# Reading a minibinder interface against a DUF4259 domain-containing protein

The starting design is an 80-residue minibinder with three helices, and it has no reliable placement on its target, a DUF4259 domain-containing protein. Every structure and outcome here comes from a model's prediction, and none from an experiment.

Target: MGTWGMGHFDSDTAADFTGSLDDAPPGKREALIEEALTSAARTGAEEYLDAYDGVVAVAAAALLAAQMPGGAPVDSVYGPDDPLPPLDPKLRELAVRALDRVVADESELLELWADVNQDEQWSAGVRSLRASLAGPGGQEAG

Starting design: KKTREEYREERRRIAEEFLRNEGAEFAAFRKKFRGADPSTTVSELAGYFMKGLSEEERKERWREGLIVGIAFLALLRASQ

A model of the two together, with the target as the first chain:
């Protein structure tokens, strides 16, 4: 049990989240993704975002990004087995807010990587994900 | 709601206790699966650690796994 890399699905926590998506009825999967993003995005600057919420928020954001034109596919055996239905594009703004919260101060996941002097490399991956959600490709459909 | 310092103290205790005790428990866990097919799934391993836990307890146990896993990656890299 643990973490084996810095990828968005490189932990048992992320794999458990994507497994819960497969276990849920297809019509409930978007709500689980929105819930994961909301937990991070709604954590105020004076609060402390725990690492569990951080990991599932990043995984949820990565699943959303994979649906975008030119978005990086989920290329991990730990991603969900079942294809997700098209997710509401409004979730992209929520995901950007969630990712900004995950890499901000008062984030346990950021502090865990900082404790091993890997926070810059890990944060760069999260910021790349954020850019794919906020970039030109994310606005072409709308 | 726990404070930042309470979270830090908790994860320090979790990591230290793992290095003292979970090394043995992890070794016992690996011994149980030592001869298992390499395809033994994450869900089977998680079932061993999550049996009987409530939703909140499961979330906390997953958080503990993140703490231990990242600390272990640091030890592995330092030994190279």
């Amino acid at each position: 049990m643990g973490t084996w890399g810095m990828g968005h699905f490189d932990s048992d926590t992320a794999a458990d989240f994507t497994g819960s998506l497969d276990d849920a009825p297809p019509g409930k999967r978007e709500a689980l993704i929105e819930e994961a993003l909301t937990s991070a995005a709604r954590t105020g600057a004076e609060e402390y975002l725990d690492a569990y919420d951080g990991v599932v928020a990043v995984a949820a954001a990565a699943l959303l990004a994979a649906q975008m034109p030119g978005g990086a596919p989920v290329d991990s055996v730990y991603g969900p087995d079942d294809p997700l239905p098209p997710l509401d594009p409004k979730l992209r703004e929520l995901a950007v807010r969630a990712l900004d919260r995950v890499v901000a101060d008062e984030s346990e996941l950021l502090e865990l990587w900082a404790d091993v002097n890997q926070d810059e490399q890990w944060s760069a991956g999260v910021r790349s994900l954020r850019a794919s959600l906020a970039g030109p490709g994310g606005q072409e459909a709308g | 709601k726990k404070t930042r310092e309470e979270y830090r103290e908790e994860r320090r205790r979790i990591a230290e206790e793992f290095l003292r005790n979970e090394g043995a428990e992890f070794a016992a866990f690996r011994k149980k699966f030592r001869g298992a097919d390499p395809s033994t799934t994450v869900s089977e391993l998680a079932g061993y650690f999550m049996k009987g836990l409530s939703e909140e307890e499961r979330k906390e146990r997953w958080r503990e796994g993140l703490i231990v896993g990242i600390a272990f990656l640091a030890l592995l890299r330092a030994s190279q």

Each candidate is made from the best design so far, called the parent, and compared with it. Changes always refer to the binder.

Candidate 1. K1Y/K59W/G65Y puts aromatic rings at the N-terminus and at two places in helix 3, none of which has known contacts. The candidate underperforms in silico. It also lacks a dependable pose, so contacts cannot explain the loss.

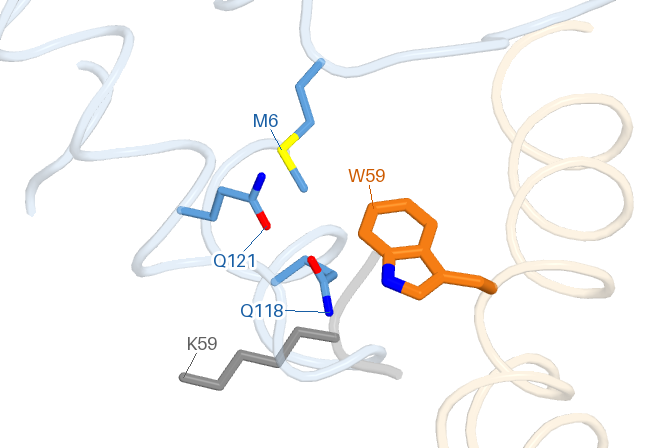
K59W near target Met6, Gln118 and Gln121, with the old binder laid onto the new pose, the old side chain gray, the new one orange and target residues blue. The close-ups each come from a single predicted structure, whose polar contacts are dashed; the text follows the consensus of the predictions, so the two can differ.

Candidate 2. R11L replaces a helix 1 arginine, which has no assignable partner, with leucine. By the model, binding becomes less likely. The binder remains unplaced, but the target is acidic, so giving up a positive charge may be costly.

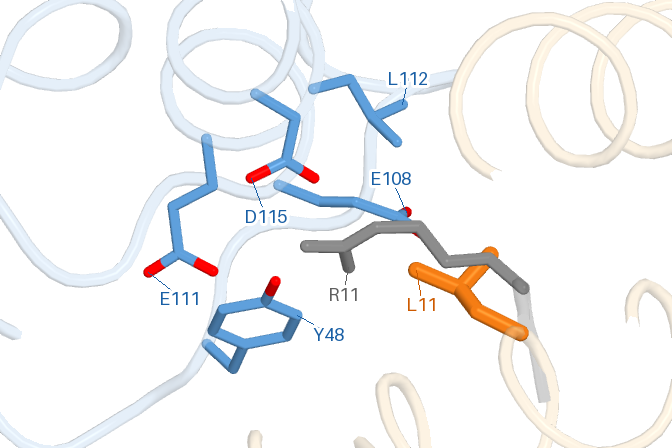
R11L beside target Tyr48, Glu108, Glu111, Leu112 and Asp115.

Candidate 3. R4K/R63N/L73E changes one residue in helix 1 and two in helix 3, all without defined contacts. The result is inferior by the score. No trustworthy pose emerges, though the shift toward negative charge plausibly suits this target poorly.

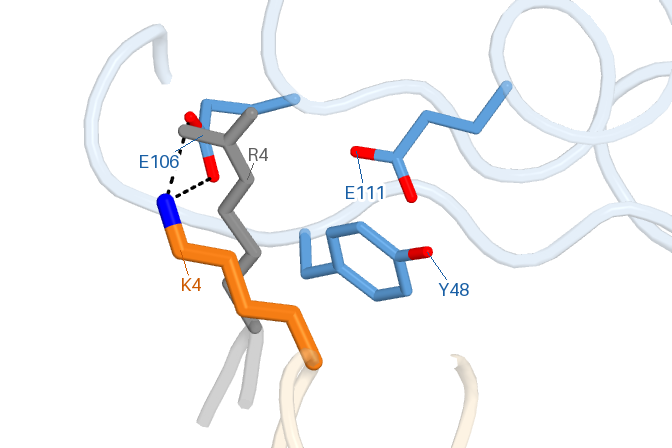
R4K beside target Tyr48, Glu106 and Glu111.

Candidate 4. V42I/W62R/R77S alters helices 2 and 3 of the still unplaced parent. It performs about the same in silico and is not kept. A pose does appear: Ile42 rests on target Trp4, Ser77 has no steady partner, and Arg62 forms salt bridges with target Asp12 and Asp16 while lying against Thr13 and Tyr52. Attractive contacts alone evidently do not guarantee a gain.

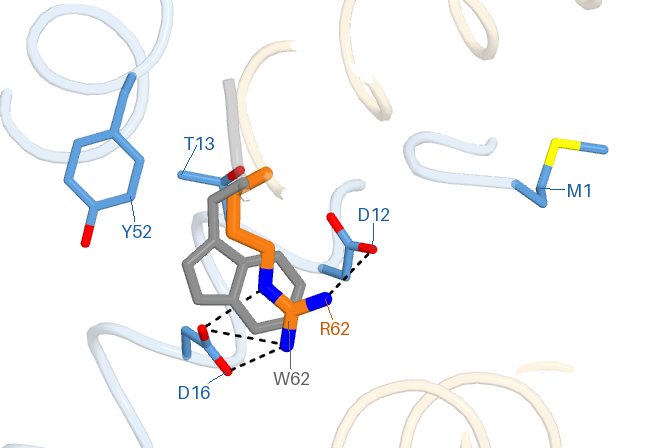
W62R among target Met1, Asp12, Thr13, Asp16 and Tyr52.

Candidate 5. I70F exchanges a branched helix 3 side chain, with no established contacts, for an aromatic ring. The change is predicted to stabilize the complex, and this candidate becomes the parent. The binder now has a defined pose, with Phe70 against target Leu109, Leu112, Trp113 and Val116. The broad ring probably covers this hydrophobic patch better than isoleucine can, and as the only change it earns the credit.

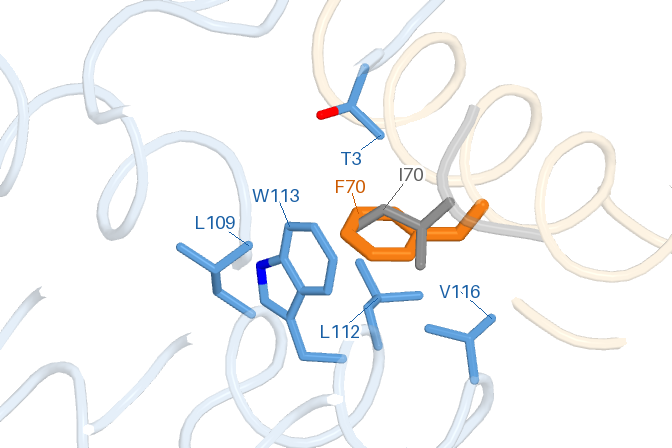
I70F among target Thr3, Leu109, Leu112, Trp113 and Val116.

Candidate 6. M50Y/L53T/F72L changes helix 2, the following loop and helix 3, at residues with no steady hold on the target. It underperforms the parent in silico. The pose becomes uncertain, perhaps because these residues support the binder's own fold, but the contacts offer no explanation.

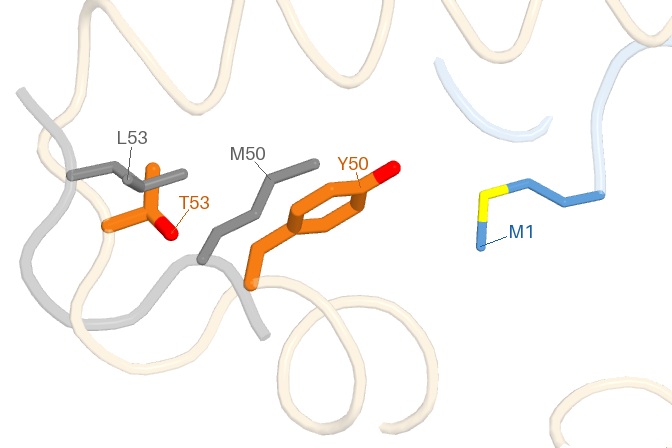
M50Y and L53T, shown with target Met1.

Candidate 7. S43W/A46E/K59T enlarges two helix 2 residues that lack steady contacts and shortens Lys59, which lies against target Tyr52. The model makes this candidate far less likely to bind. It has no reliable pose. Added bulk, added negative charge and the loss of the lysine could each contribute.

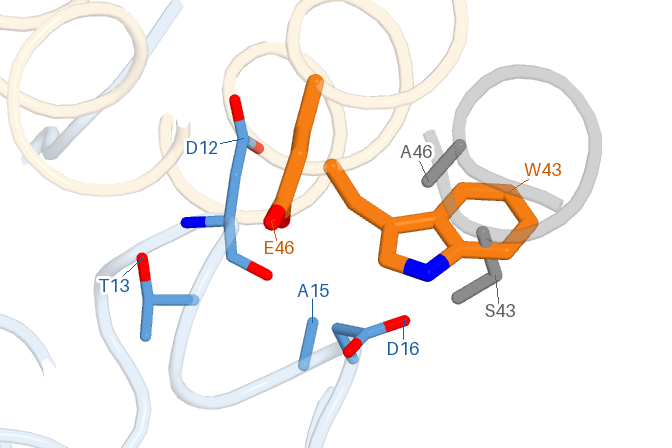
S43W and A46E near target Asp12, Thr13, Ala15 and Asp16, with the variant laid onto the parent's pose.

Candidate 8. In Y7R/W62H/V68A, the outgoing Tyr7 of helix 1 touches target Tyr48 and Asp50. Trp62 covers target Asp12, Thr13, Asp16 and Tyr52, hydrogen bonding to Asp16, while Val68 has no steady partner. The candidate is superior by the score and becomes the parent. In a shifted pose, Arg7 keeps target Tyr48 and pairs with Glu106 and Glu111, and His62 hydrogen bonds to target Thr13 and Asp16. Binder Arg8 and Arg11 reach target Asp115, although Arg4 and Arg8 lose earlier salt bridges. Better charge matching is a likely reason, but no single change is isolated.

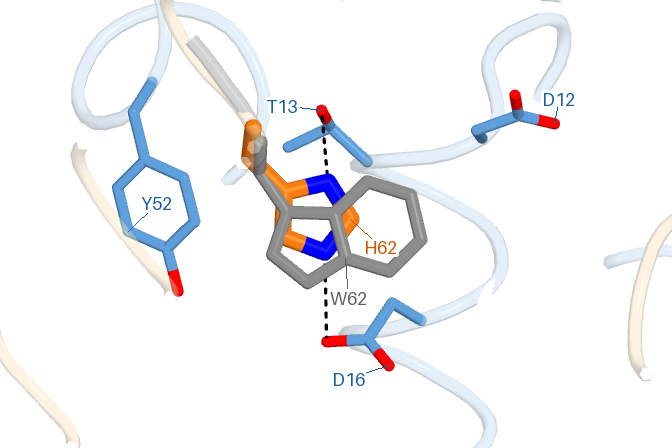
W62H among target Asp12, Thr13, Asp16 and Tyr52.

Candidate 9. H62P puts proline into helix 3, where histidine hydrogen bonds to target Thr13 and Asp16 and touches Tyr52. A large destabilization of the complex is predicted. Pro62 retains only target Tyr52, the pose moves, and binder Lys59, Arg63 and Ile67 lose contacts as helix 2 picks up others. Proline lacks a backbone NH and probably distorts the helix, besides covering less surface.

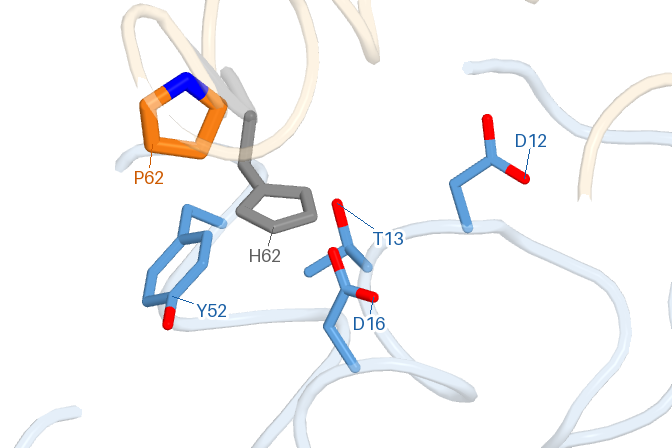
H62P among target Asp12, Thr13, Asp16 and Tyr52.

Candidate 10. R7Y/A46G/L73K removes the arginine that touches target Tyr48 and pairs with Glu106 and Glu111. Ala46 has no steady contact, and Leu73 only grazes target Val116. By the score it is about level with the parent, which stays. The pose shifts, with Tyr7 on target Tyr48 and Asp50 and Lys73 hydrogen bonded to the backbone of target Thr3. That bond and new salt bridges from binder Arg4 and Arg11 may offset those lost from positions 7 and 8.

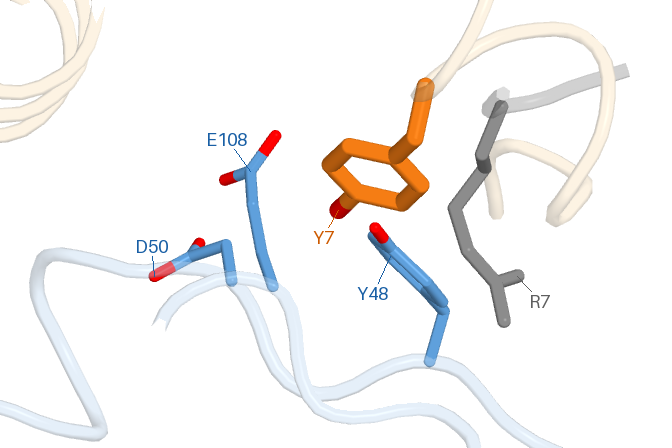
R7Y near target Tyr48, Asp50 and Glu108, with the old binder laid onto the new pose.

Candidate 11. T40E/F72L/L73K changes Thr40 in helix 2 and Phe72 in helix 3, neither steadily in contact, along with Leu73 at the edge of target Val116. It outperforms the parent in silico and takes its place. Lys73 again bonds to the target's Thr3 backbone, and binder Arg77 now lies on target Val116 and bonds to its backbone. Glu40 and Leu72 make no steady contacts. Polar anchoring of this end of helix 3 may help, though L73K is never tested alone.

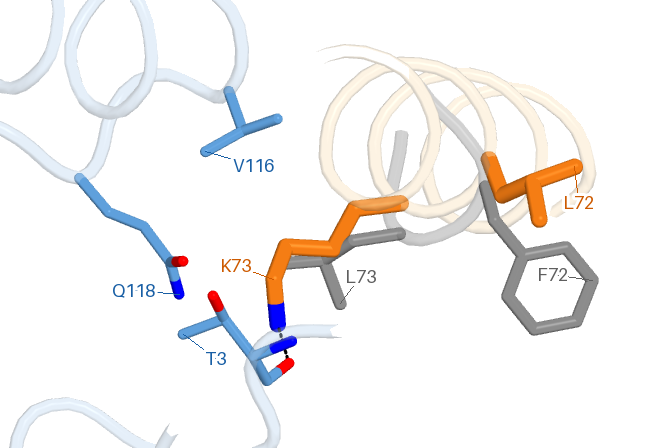
L73K and F72L, shown with target Thr3, Val116 and Gln118.

Candidate 12. R7Y/A46G/A74K again removes Arg7 from target Tyr48, Glu106 and Glu111, and changes the uninvolved Ala46 and the Ala74 that brushes target Val116. This combination is inferior by the score. Tyr7 returns to target Tyr48 and Asp50, while Gly46 and Lys74 only skim the surface. Binder Arg4 gains target Glu106, but Arg8 and Arg11 both lose Asp115, so a thinner charge network may explain the decline.

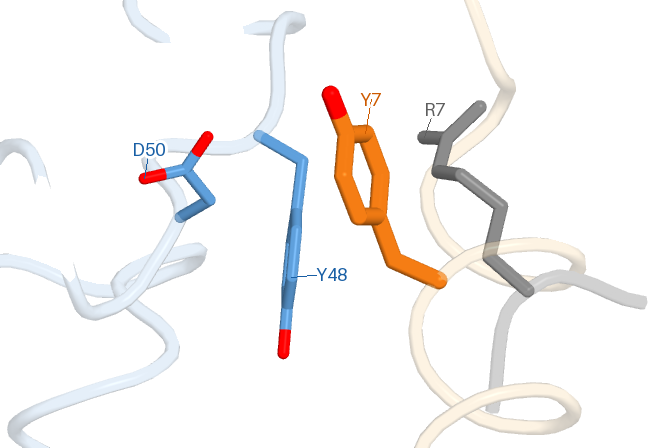
R7Y near target Tyr48 and Asp50, with the old binder laid onto the new pose.

Candidate 13. R11H/R63K/I67K changes three interface residues. Arg11 hydrogen bonds to target Tyr48, pairs with Glu111 and Asp115, and touches Leu112. Arg63 lies on target Asp50 and pairs with Glu108, and Ile67 covers target Glu108 and Leu112. The candidate underperforms by a wide margin in silico. His11 keeps only target Leu112, Lys63 turns to Asp50 and Tyr52, and Lys67 keeps only Glu108. Shorter and mostly uncharged, histidine probably cannot replace the arginine, and lost hydrophobic packing at position 67 may add to the cost.

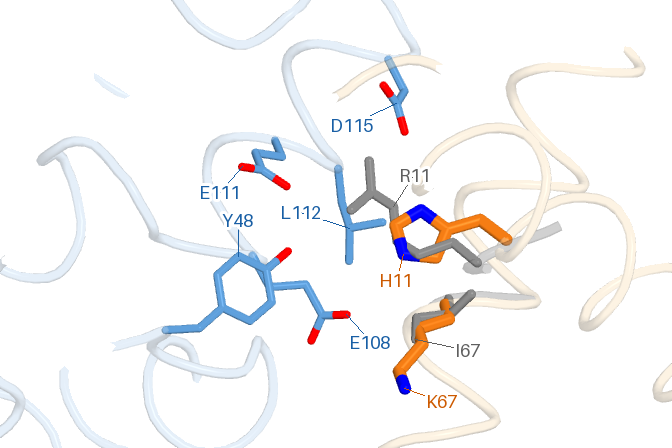
R11H and I67K among target Tyr48, Glu108, Glu111, Leu112 and Asp115.

Candidate 14. L66V shortens a helix 3 leucine that sits against target Thr13, Ala51 and Val55. The model rates it less likely to bind. Val66 reaches only target Ala51, and binder Lys73 loses its backbone hydrogen bond. Despite added contacts from binder Arg11 and Phe70, the smaller side chain seems to leave this site underfilled.

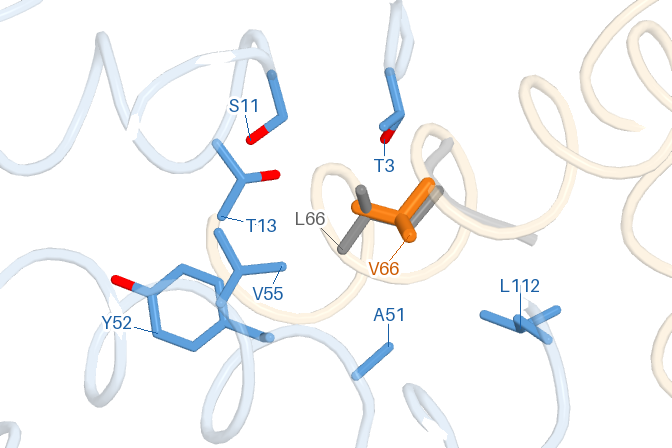
L66V among target Thr3, Ser11, Thr13, Ala51, Tyr52, Val55 and Leu112.

Candidate 15. R11S/R58F/F70L replaces Arg11, with its network around target Glu111 and Asp115, and Arg58, which pairs with target Asp16. It also replaces Phe70, which rests on target Thr3, Leu112, Trp113 and Val116. The changes are predicted to destabilize the complex severely. No dependable pose remains, probably because charge pairs and the aromatic anchor go together, though their shares cannot be separated.

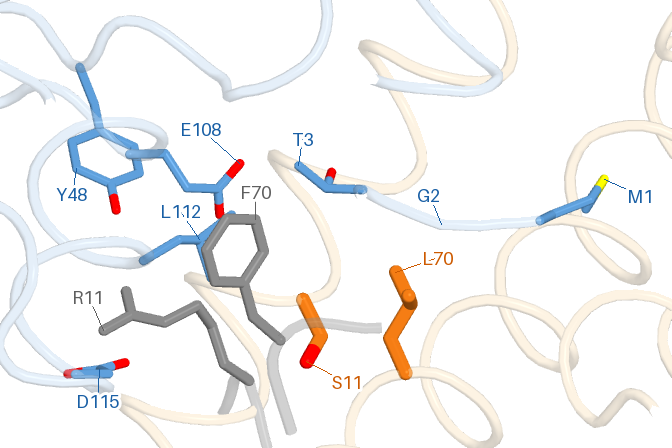
F70L and R11S near target Thr3, Tyr48, Glu108, Leu112 and Asp115, with the variant laid onto the parent's pose.

Candidate 16. R4I changes an arginine near the start of helix 1 that leans on target Glu111. Predicted stability is essentially unchanged, and the parent stays. Ile4 scarcely reaches that glutamate, suggesting that this peripheral contact contributes little.

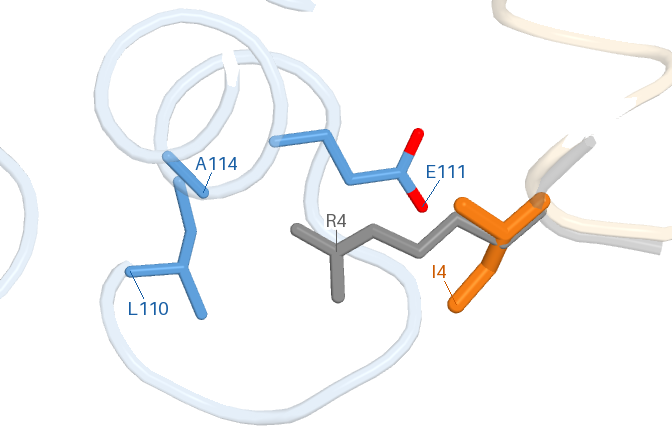
R4I near target Leu110, Glu111 and Ala114.

Candidate 17. M50Y replaces a helix 2 methionine that now touches target Met1. The model finds it about as likely to bind as the parent, which is retained. Tyr50 has no steady partner, so the contact appears dispensable. This hints that M50Y alone does not explain the loss in candidate 6, although the parent there differs.

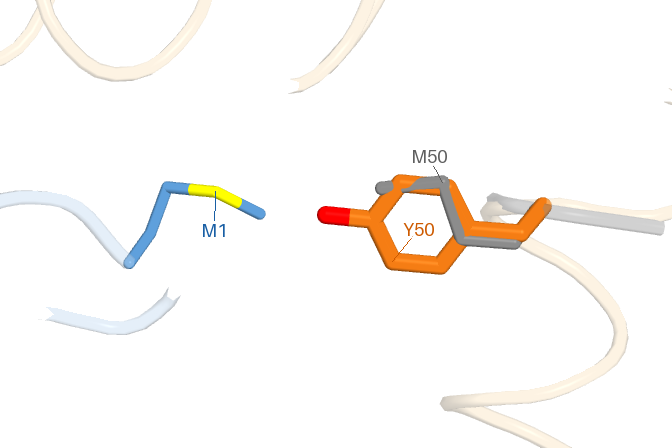
M50Y beside target Met1.

Candidate 18. L45F/K59R/H62F changes Leu45, a helix 2 residue without steady contacts, and Lys59, which lies on target Tyr52. The outgoing His62 bonds to target Thr13 and touches Asp16 and Tyr52. By the score the candidate is superior, and it becomes the parent. Arg59 keeps target Tyr52 and adds salt bridges to Asp50 and Asp53, while Phe62 spreads over target Met1, Asp12, Thr13, Asp16 and Tyr52. Phe45 makes no steady contact. Wider packing and new charge pairs plausibly outweigh the hydrogen bonds lost at positions 62 and 73, but the credit belongs to the set.

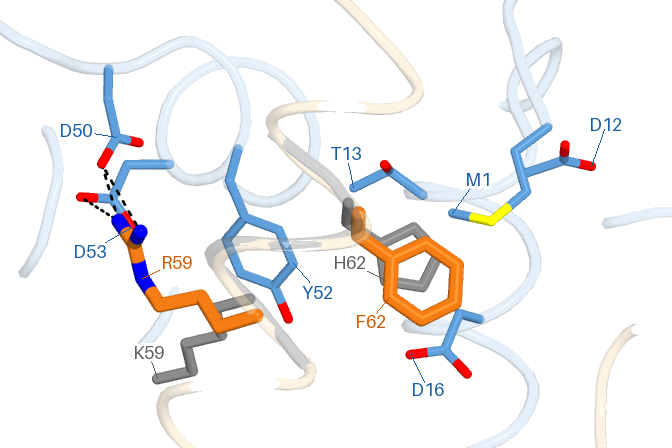
H62F and K59R among target Met1, Asp12, Thr13, Asp16, Asp50, Tyr52 and Asp53.

Candidate 19. N21E/A68K/A74K places charges at Asn21 in helix 1 and Ala68 in helix 3, neither with a steady partner, and at Ala74, which grazes target Val116. In silico it underperforms badly. Lys68 meets target Met1, Lys74 only brushes target Asp115 and Val116, and Glu21 finds no partner. The pose shifts, and although binder Arg4 gains contacts, Arg7 and Arg8 lose their salt bridges. The long lysines may disturb how the helices sit.

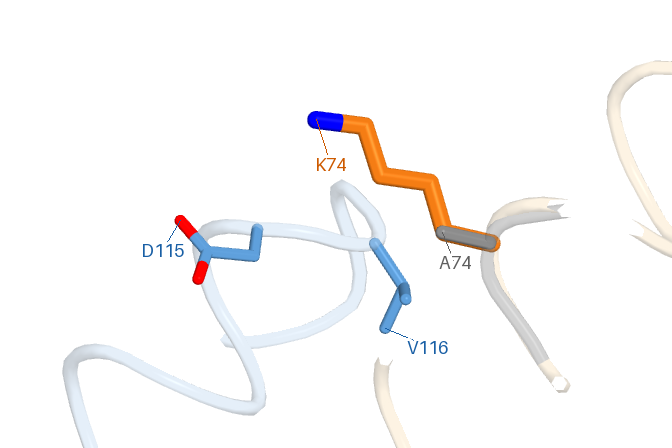
A74K beside target Asp115 and Val116.

The best design overall is candidate 18, which carries Y7R/T40E/L45F/K59R/W62F/V68A/I70F/F72L/L73K relative to the start. It far outperforms the starting design in silico, and its interface is predicted with confidence.

Final design: KKTREERREERRRIAEEFLRNEGAEFAAFRKKFRGADPSETVSEFAGYFMKGLSEEERRERFREGLIAGFALKALLRASQ

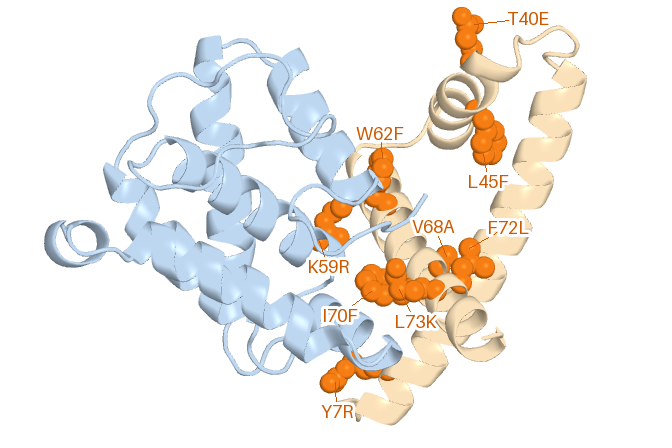
The whole final complex, with the target pale blue, the binder pale orange and side chains that differ from the start as orange spheres.

For this target, the predictions favor a hydrophobic stripe along binder helix 3, bordered by positive charge. The clearest preferences, each tested alone, are phenylalanine at position 70, against target Leu112, Trp113 and Val116, and leucine rather than valine at 66, against target Thr13, Ala51 and Val55. Ile67 adds cover on target Leu112. Position 62 accommodates a ring over target Thr13, Asp16 and Tyr52, with phenylalanine in the best design.

Around that stripe, the model favors long basic side chains, though mostly on evidence from grouped changes. In helix 1, Arg7, Arg8 and Arg11 meet target Glu106, Glu111 and Asp115. In helix 3, Arg58, Arg59 and Arg63 meet target Asp16, Asp50, Asp53 and Glu108, while Lys73 and Arg77 sit at target Val116. Binder positions 4 and 50 tolerate the substitutions tried alone there.

The predictions argue against proline at 62, smaller side chains at 66 or 70, and replacing Arg11. Positive charge also seems to need a well-placed partner, since every candidate with a lysine at 67, 68 or 74 is predicted to bind less well than its parent.